Biochemist: The target is a bacterial protein with an ArsR-type helix-turn-helix domain, and the binder is an antibody Fv.

Target sequence: MRAFDVLGDPVRRRILELLAEGERTSGAVTEVITAEFGISQPAVSQHLRVLRDTGFATVRAEGTRRLYAVDAAPLREVDAWLDRFRTR

Starting heavy and light chains: VH: EVQLVESGGGLVQPGGSLRLSCAASGFTFSDYSMHWVRQAPGKGLEWVARIEPDLGGTRYADSVKGRFTISADTSKNTAYLQMNSLRAEDTAVYYCARELPDVDDDGDFFAYWGQGTLVTVSS VL: DIQMTQSPSSLSASVGDRVTITCRASQDLGPSASEMLAWYQQKPGKAPKLLIYWASTLQSGVPSRFSGSGSGTDFTLTISSLQPEDFATYYCQQIYLGLYTFGQGTKVEIK

Computed backbone of the complex, before any changes:
């Protein structure tokens, strides 16, 4: 899935904004997203999987906790595309 | 009780096609990703494909890209593997598998497996 | 491509022995994949059974003599006291960016 497809979904954009504020568990992400968007916990989990599969989010273990963090590396595709319009 | 039952295996000639089915019961089908995993006779396990029923996302092993298509029919609680352009190296027992619940980020790990269905590709 | 190499390919041991199986990734997968590893047990003619996930978490119903450890490129499955029912082939599986890679398997035989 290309970076624009990932970022085209408002739920995934909001998840990335939350993770940019700091590492969070999937439960902490779910609490905010279900309240704001009215979608189910399984739906939030599927969005988190898309972010993991595409490299937009990383997950690390800390004891029994699973902490999600944003990874900006896939945003290079978006930056490269935007540069076409910012030169000259 | 979670149950997965594969069917559709059999003998087919190289270049032929076959469709496998995985009938699922005992859980809300649309909440879980489904997988196909194969095992050639006397060999190890090889992951083949994944489908996410709600978002429709699919992933494939490089060895089957362009030849195999995973799909699902949620009204029938059934996942499918359409296999085209079959080769001798596709000979294997094909298992379907369901992930652990992703509520604790335990998705991607295959807790439930069917009995397998044998596909033989031979002249 | 990520390849997972298990060692040994086979072993023979007596009931009561401590058995160790290793699984090595062909490259460092970084923090996002460092603990996304599973271990499966498979007996002849049967589907695999999940033993361990997240490198060290024991699946429900699996005896406590099984344990997993490791991170990065090197992972270990340990059976602290081998039992007759542990005769089987064991597979590791790495998950990385939505792709699933099994090791080649380790066959454990009882002397």
């Amino acid at each position: 899935m290309r970076a624009f497809d990932v970022l085209g979904d408002p739920v995934r954009r909001r998840i990335l904004e939350l993770l940019a504020e700091g590492e969070r568990t999937s439960g902490a992400v779910t609490e905010v997203i279900t309240a704001e968007f009215g979608i189910s916990q399984p739906a939030v989990s599927q969005h988190l999987r898309v972010l993991r599969d595409t490299g937009f989010a990383t997950v690390r273990a800390e004891g029994t906790r699973r902490l999600y963090a944003v990874d900006a590396a896939p945003l290079r595709e978006v930056d490269a595309w935007l540069d076409r319009f910012r030169t000259r | 009780e979670v149950q997965l039952v594969e069917s559709g295996g059999g003998l087919v000639q190289p270049g032929g096609s076959l469709r496998l089915s995985c009938a699922a019961s005992g859980f809300t089908f649309s909440d879980y990703s489904m997988h196909w995993v194969r095992q050639a006779p006397g060999k190890g396990l090889e992951w083949v494909a994944r489908i996410e029923p709600d978002l429709g996302g699919t992933r494939y092993a490089d060895s089957v890209k362009g030849r195999f298509t995973i799909s699902a029919d949620t009204s029938k609680n059934t996942a499918y593997l359409q296999m085209n352009s079959l080769r001798a190296e596709d000979t294997a027992v094909y298992y379907c598998a369901r992930e652990l619940p992703d509520v604790d980020d335990d998705g991607d790990f295959f807790a439930y497996w069917g009995q397998g269905t044998l596909v033989t590709v031979s002249s | 491509d990520i390849q997972m190499t298990q060692s040994p390919s086979s072993l023979s041991a007596s009931v009561g022995d401590r058995v160790t199986i290793t699984c090595r990734a062909s490259q460092d997968l970084g923090p996002s994949a460092s603990e996304m590893l599973a271990w499966y047990q498979q007996k002849p003619g049967k589907a695999p059974k999940l033993l361990i996930y997240w490198a060290s978490t024991l699946q429900s119903g699996v005896p406590s003599r099984f344990s997993g450890s490791g991170s990065g490129t090197d992972f270990t499955l340990t059976i602290s006291s081998l039992q007759p029912e542990d005769f089987a082939t064991y597979y590791c599986q790495q998950i990385y960016l939505g792709l699933y890679t099994f090791g080649q398997g380790t066959k454990v035989e009882i002397k």

Where does the antibody sit?

Structural biologist: It is modelled against a mostly helical stretch of the target, from Ser40 to Asp53, and the neighboring strands that carry Thr58, Val59, Arg66 and Tyr68. All structures and binding changes here are computed, not measured at the bench. Numbering runs sequentially along each chain and follows no antibody scheme.

Biochemist: What happens with leucine in place of heavy Pro101, in CDR-H3?

Structural biologist: The variant is predicted to bind worse. The proline has no steady contact with the target, yet with leucine the antibody cannot be placed reliably. Contacts don't explain this, though proline's rigid ring may help shape the loop.

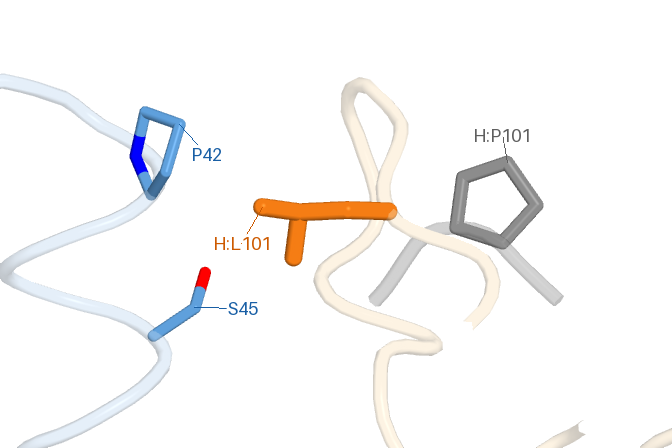
Leucine in place of heavy Pro101 near target Pro42 and Ser45, with the old side chain gray, the new one orange and target residues blue. The close-ups each come from a single predicted structure, whose polar contacts are dashed; the text follows the consensus of the predictions, so the two can differ.

Biochemist: And next door, glycine in place of heavy Asp102?

Structural biologist: That is a predicted loss. The aspartate rests against target Ser45 and forms a salt bridge with target Arg52, while the glycine variant has no dependable binding arrangement. Glycine removes the charge and loosens the backbone, and either could matter.

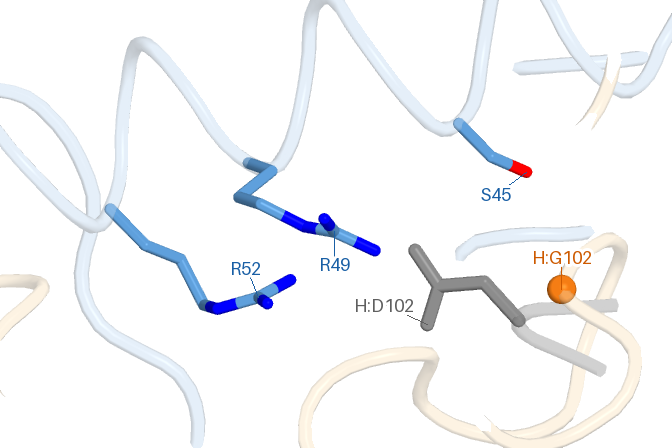
Glycine in place of heavy Asp102, with target Ser45, Arg49 and Arg52.

Biochemist: How about asparagine in place of light Ser34, in CDR-L1?

Structural biologist: Predicted binding is essentially unchanged. Neither side chain keeps in touch with the target, so trading one small polar group for another probably matters little. The serine stays.

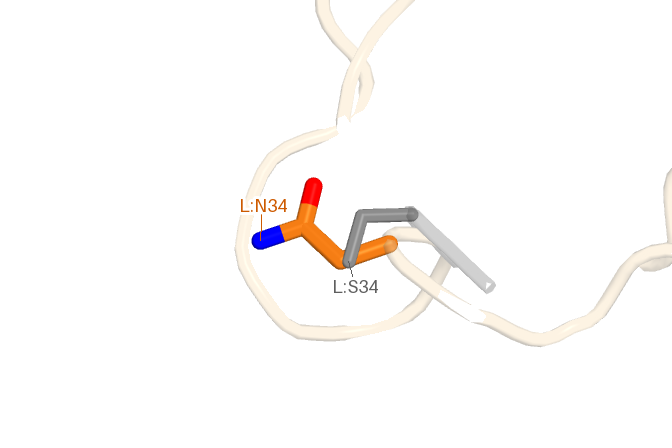
Asparagine in place of light Ser34, with no target residue close enough to draw.

Biochemist: Back in CDR-H3, what does valine in place of heavy Asp105 do?

Structural biologist: The calculation strongly disfavors it. The aspartate hydrogen-bonds to target Ser26 and Tyr68 and lies against Arg66 and Tyr68. With valine, the modelled complex becomes unreliable. A hydrocarbon side chain cannot accept those hydrogen bonds, which is a likely reason.

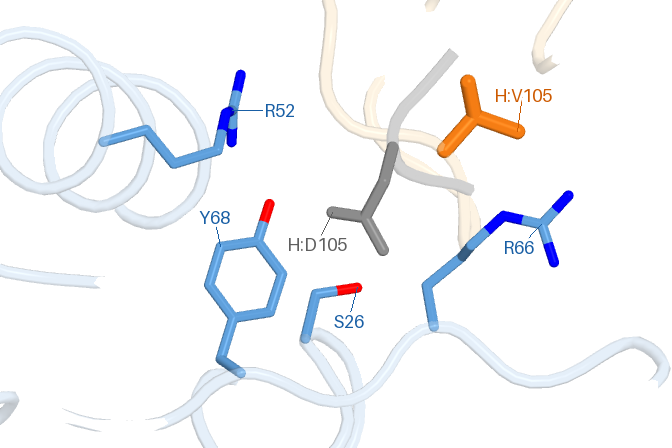
Valine in place of heavy Asp105, with target Ser26, Arg52, Arg66 and Tyr68.

Biochemist: What about glycine in place of light Pro31, in CDR-L1?

Structural biologist: It comes out about level in the prediction. The proline's glancing contact with target Val59 disappears, while light Ser32 settles against Val59 and hydrogen-bonds to its backbone. These changes may offset each other, and the mutation is not kept.

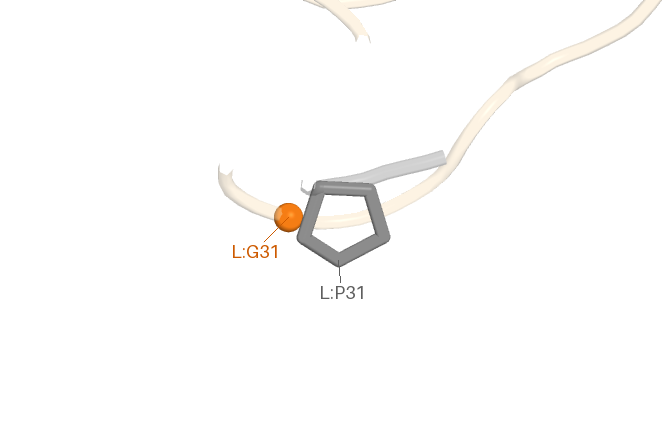
Glycine in place of light Pro31, with no target residue near enough to show.

Biochemist: And lysine in place of light Gly98, in CDR-L3?

Structural biologist: That brings a large predicted loss. The glycine just brushes target Asp53, so a lysine might seem well placed to pair with it, but no convincing complex emerges. Perhaps there is no room for a long side chain, or the loop needs backbone angles that suit glycine.

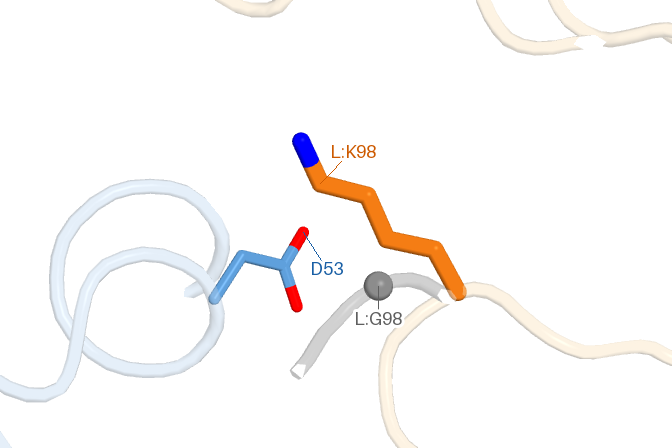
Lysine in place of light Gly98, with target Asp53.

Biochemist: How does lysine fare in place of heavy Glu99, in CDR-H3?

Structural biologist: It is predicted to bind far worse. The glutamate makes a salt bridge with target Arg49, and the lysine variant has no trustworthy position on the target. Reversing the charge probably turns attraction into repulsion.

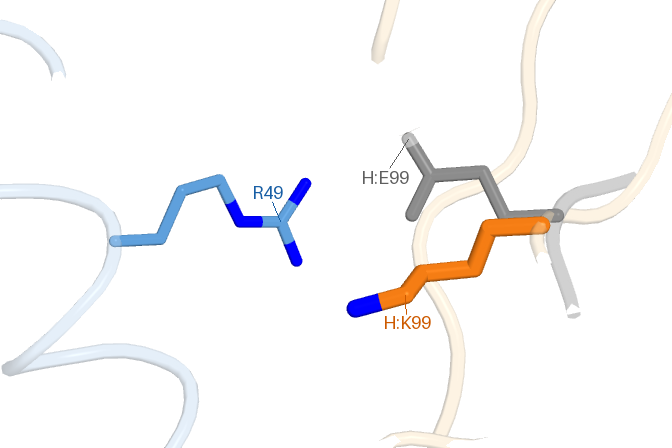
Lysine in place of heavy Glu99, with target Arg49.

Biochemist: What about aspartate in place of heavy Glu99?

Structural biologist: That too is strongly disfavored by the calculation, and again the complex is too uncertain to read. Aspartate keeps the charge but is one methylene shorter, so the bridge to target Arg49 seems to need glutamate's reach as well. The working design is still the starting antibody.

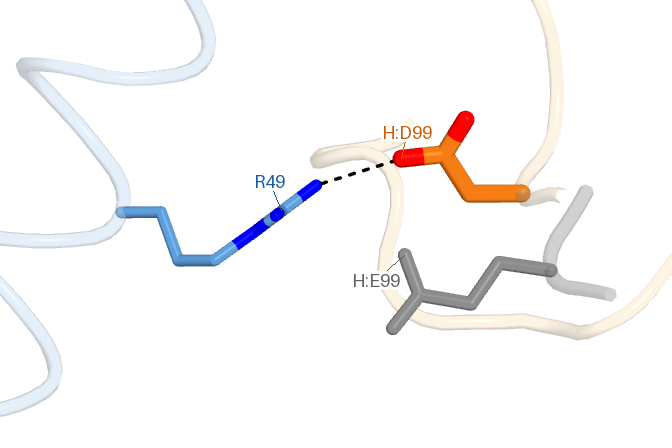
Aspartate in place of heavy Glu99, with target Arg49.

Biochemist: And the same exchange in CDR-H2, aspartate in place of heavy Glu52?

Structural biologist: Here it is a predicted gain, and the variant becomes the working design. The glutamate sits close to the like charge of target Asp53. Aspartate still has that neighbor, but adds a salt bridge with target Arg49. The shorter side chain apparently puts its carboxylate where the arginine can use it.

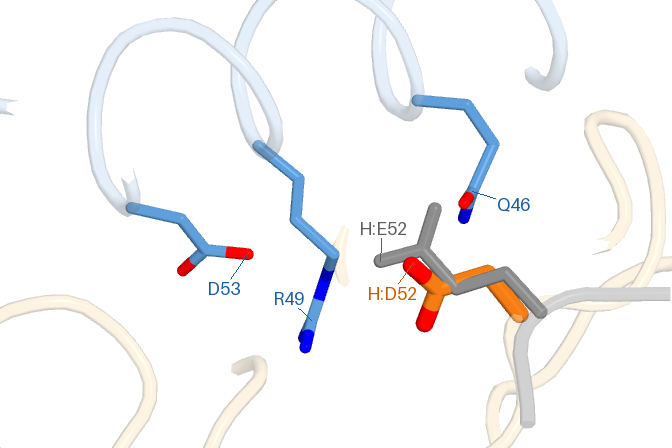
Aspartate in place of heavy Glu52, with target Gln46, Arg49 and Asp53.

Biochemist: From there, what does lysine in place of heavy Asp52 do?

Structural biologist: Predicted binding falls sharply. Lysine does pair with target Asp53, but it lies against the positive Arg49, the aspartate's former partner. Heavy Arg59 also loses its bridge to Asp53, and heavy Arg50 its packing against Arg49. The new pairing seems to cost the surrounding charge network more than it adds, so aspartate stays.

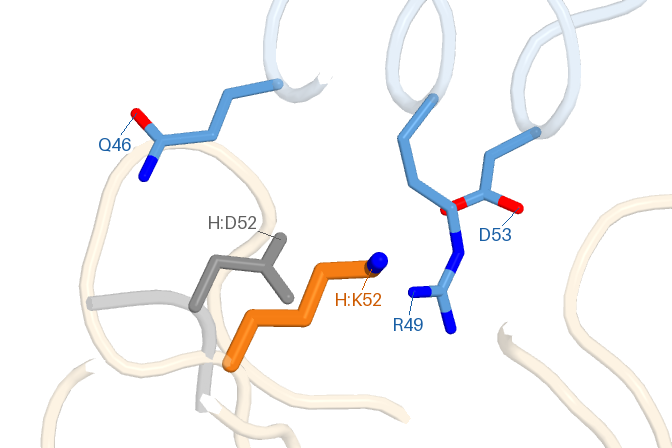
Lysine in place of heavy Asp52, with target Gln46, Arg49 and Asp53.

Biochemist: How about tyrosine in place of heavy Asp104, in CDR-H3?

Structural biologist: The calculation disfavors it. Either residue only grazes target Arg66. Elsewhere, heavy Asp102 loses the salt bridge it makes with target Arg49 in the working design, while heavy Ser33 gains a hydrogen bond to that arginine. The cost may be indirect, through loop shape or reduced negative charge.

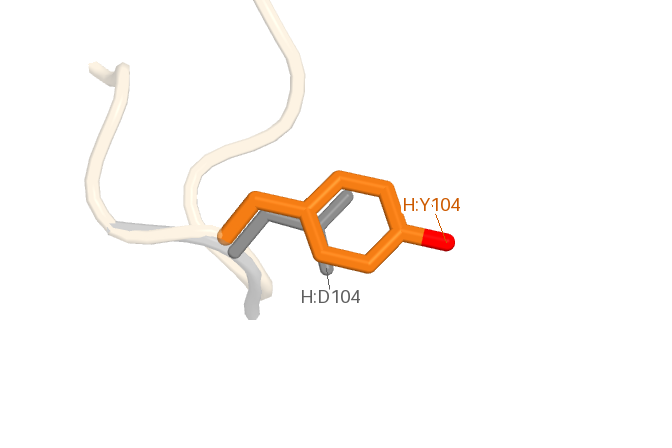
Tyrosine in place of heavy Asp104, with no target residue close enough to draw.

Biochemist: And alanine in place of heavy Leu55, in CDR-H2?

Structural biologist: It is predicted to bind worse. Leucine leans on target Gln46. Alanine keeps that contact, touches target His47 as well, and hydrogen-bonds to Gln46 through its backbone. The contacts therefore don't account for the loss, although leucine's larger nonpolar surface may be useful.

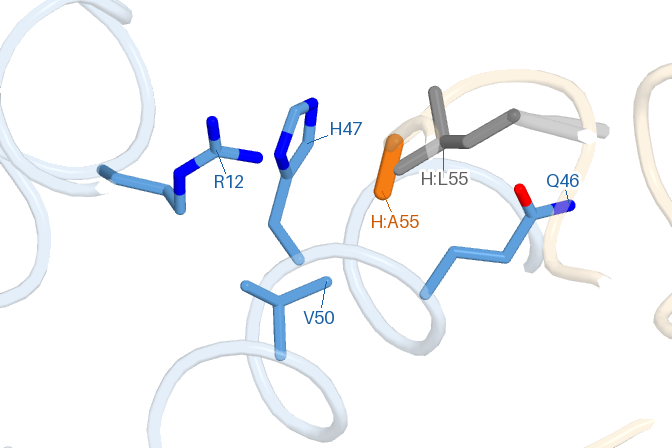
Alanine in place of heavy Leu55, with target Arg12, Gln46, His47 and Val50.

Biochemist: In the same loop, what about glutamine in place of heavy Arg50?

Structural biologist: The result is a predicted loss. The arginine lies against target Arg49, despite their like charges, and bridges to target Asp53, whereas glutamine merely skims Arg49. Heavy Asp102 also loses its bridge to target Arg52, and light Leu97 its contact with Asp53. New contacts from heavy Asp31, Ser33 and Leu55, along with less repulsion, apparently don't compensate.

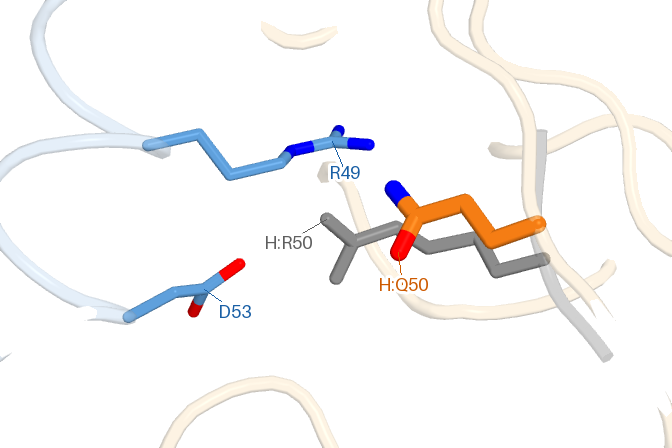
Glutamine in place of heavy Arg50, with target Arg49 and Asp53.

Biochemist: What happens with lysine in place of light Pro31?

Structural biologist: The prediction hardly moves, and proline is retained. In the working design it rests on target Thr58, while lysine finds no lasting partner, and heavy Ser33 gains a hydrogen bond to target Arg49. Together with the glycine variant, this suggests a tolerant position.

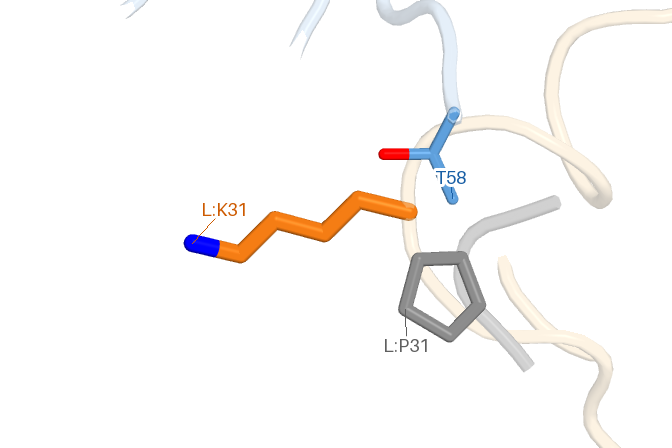
Lysine in place of light Pro31, with target Thr58.

Biochemist: And lysine in place of heavy Asp102?

Structural biologist: That is disfavored by the calculation. In the working design, the aspartate bridges to target Arg49 and Arg52. Lysine instead makes backbone hydrogen bonds to target Gln41 and Ser45 and touches Pro42 and Ser45, but brings a positive charge near Arg49. Contacts elsewhere are both gained and lost. Since glycine is also disfavored, the acid itself probably matters.

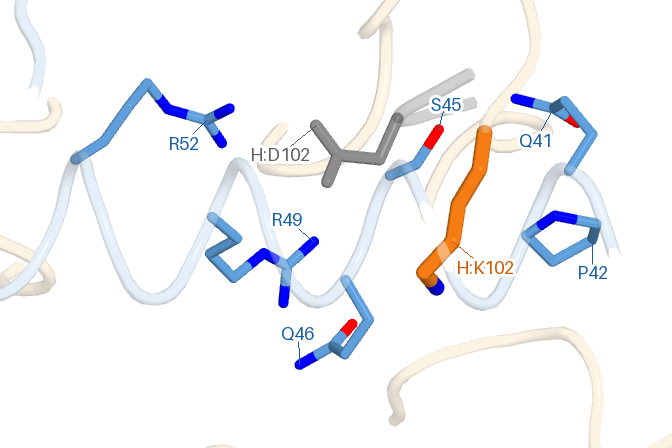
Lysine in place of heavy Asp102, with target residues including Gln41, Ser45, Arg49 and Arg52.

Biochemist: Further along CDR-H3, how does glutamate fare in place of heavy Gly107?

Structural biologist: It is predicted to bind worse. Glycine scarcely reaches target Arg49, while glutamate lies against it and bridges to target Arg52. However, heavy Asp102 loses its bridges to those arginines. Even with new contacts to target Ser45, Arg49 and Thr58 elsewhere, the added acid seems mainly to displace an existing one.

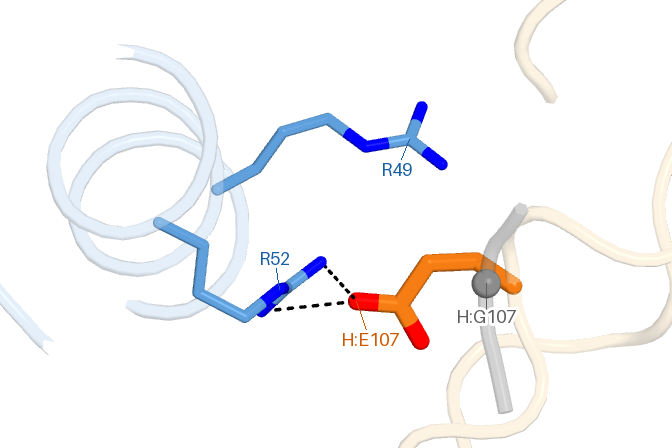
Glutamate in place of heavy Gly107, with target Arg49 and Arg52.

Biochemist: What about isoleucine in place of heavy Asp54, in CDR-H2?

Structural biologist: The calculation favors it, and it joins the working design. The aspartate makes only faint contact with target Ala43 and Gln46. Isoleucine nestles against Pro42, Ala43 and Gln46, with a backbone hydrogen bond to Gln46. A branched hydrocarbon plausibly suits the nonpolar proline and alanine better than a carboxylate does. Nearby, heavy Asp31 meets target Pro42, heavy Ser33 hydrogen-bonds to target Arg49, and heavy Asp52 touches Gln46 and is no longer close to target Asp53.

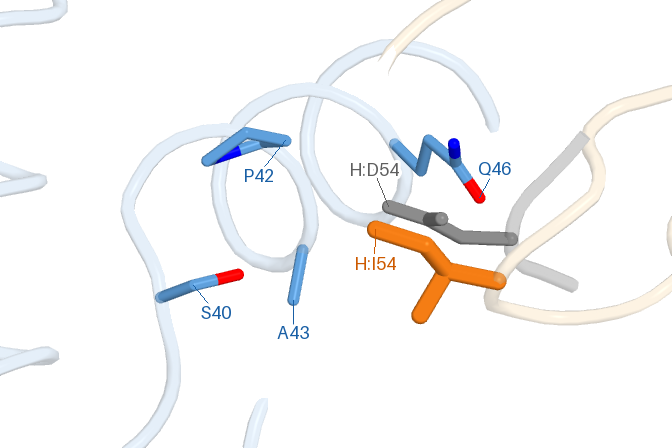
Isoleucine in place of heavy Asp54, with target Ser40, Pro42, Ala43 and Gln46.

Biochemist: And beside it, proline in place of heavy Leu55?

Structural biologist: That gives a predicted loss, so leucine stays. Leucine now contacts target Gln46 and His47, with a backbone hydrogen bond to Gln46, and proline keeps none of this. Heavy Pro53 picks up Gln46, but heavy Ile54 leaves target Pro42 and Ala43, and heavy Asp52 loses Gln46 and again nears target Asp53. Proline lacks an amide hydrogen and restricts the backbone, so it probably reshapes the loop.

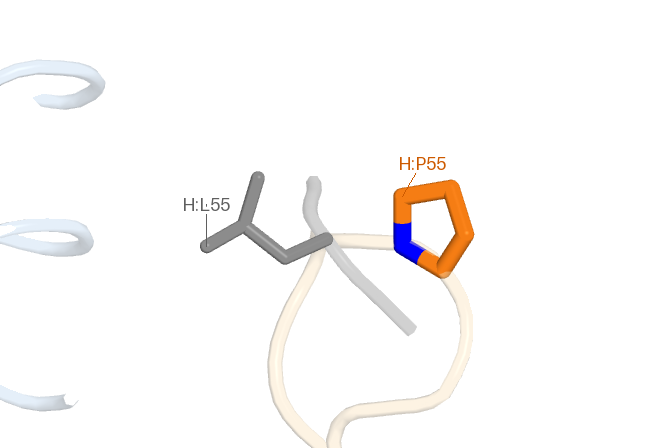
Proline in place of heavy Leu55, with the old binder laid onto the new pose and no target residue close enough to draw.

Biochemist: Which design is best overall?

Structural biologist: The one with aspartate in place of heavy Glu52 and isoleucine in place of heavy Asp54. It is predicted to bind far better than the starting antibody, though confidence in its modelled interface is only moderate.

Its sequences are: VH: EVQLVESGGGLVQPGGSLRLSCAASGFTFSDYSMHWVRQAPGKGLEWVARIDPILGGTRYADSVKGRFTISADTSKNTAYLQMNSLRAEDTAVYYCARELPDVDDDGDFFAYWGQGTLVTVSS VL: DIQMTQSPSSLSASVGDRVTITCRASQDLGPSASEMLAWYQQKPGKAPKLLIYWASTLQSGVPSRFSGSGSGTDFTLTISSLQPEDFATYYCQQIYLGLYTFGQGTKVEIK

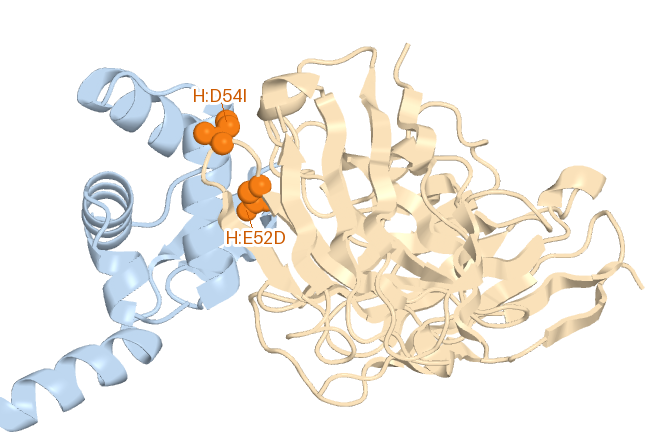
The whole final complex, with the target pale blue, the binder pale orange and the changed side chains, heavy Asp52 and Ile54, as orange spheres.

Biochemist: So what does this target want from a binder?

Structural biologist: The predictions favor precisely placed acids around target Arg49 and Arg52. Heavy Asp52 and Glu99 pair with Arg49, and length matters in opposite directions at those positions. Heavy Asp108 bridges to Arg49 and Arg52, though no variant tests it. Heavy Asp102 is preferred over glycine or lysine, even though it only rests on target Ser45 in the final model.

Around that center, they favor positive partners for target Asp53, supplied by heavy Arg50 and the untested Arg59, and a hydrogen-bond acceptor, heavy Asp105, facing target Ser26 and Tyr68. Sizeable nonpolar side chains, heavy Ile54 and Leu55, suit the target helix at Pro42, Ala43, Gln46 and His47.

Light Pro31 and Ser34 tolerate the mutations tried. The predictions argue against reversing the charges that face Arg49, adding a competing acid at heavy Gly107, or putting proline in place of heavy Leu55. They also suggest care with heavy Pro101, heavy Asp104 and light Gly98, where a mutation can cost predicted binding even though the original residue has little or no contact with the target.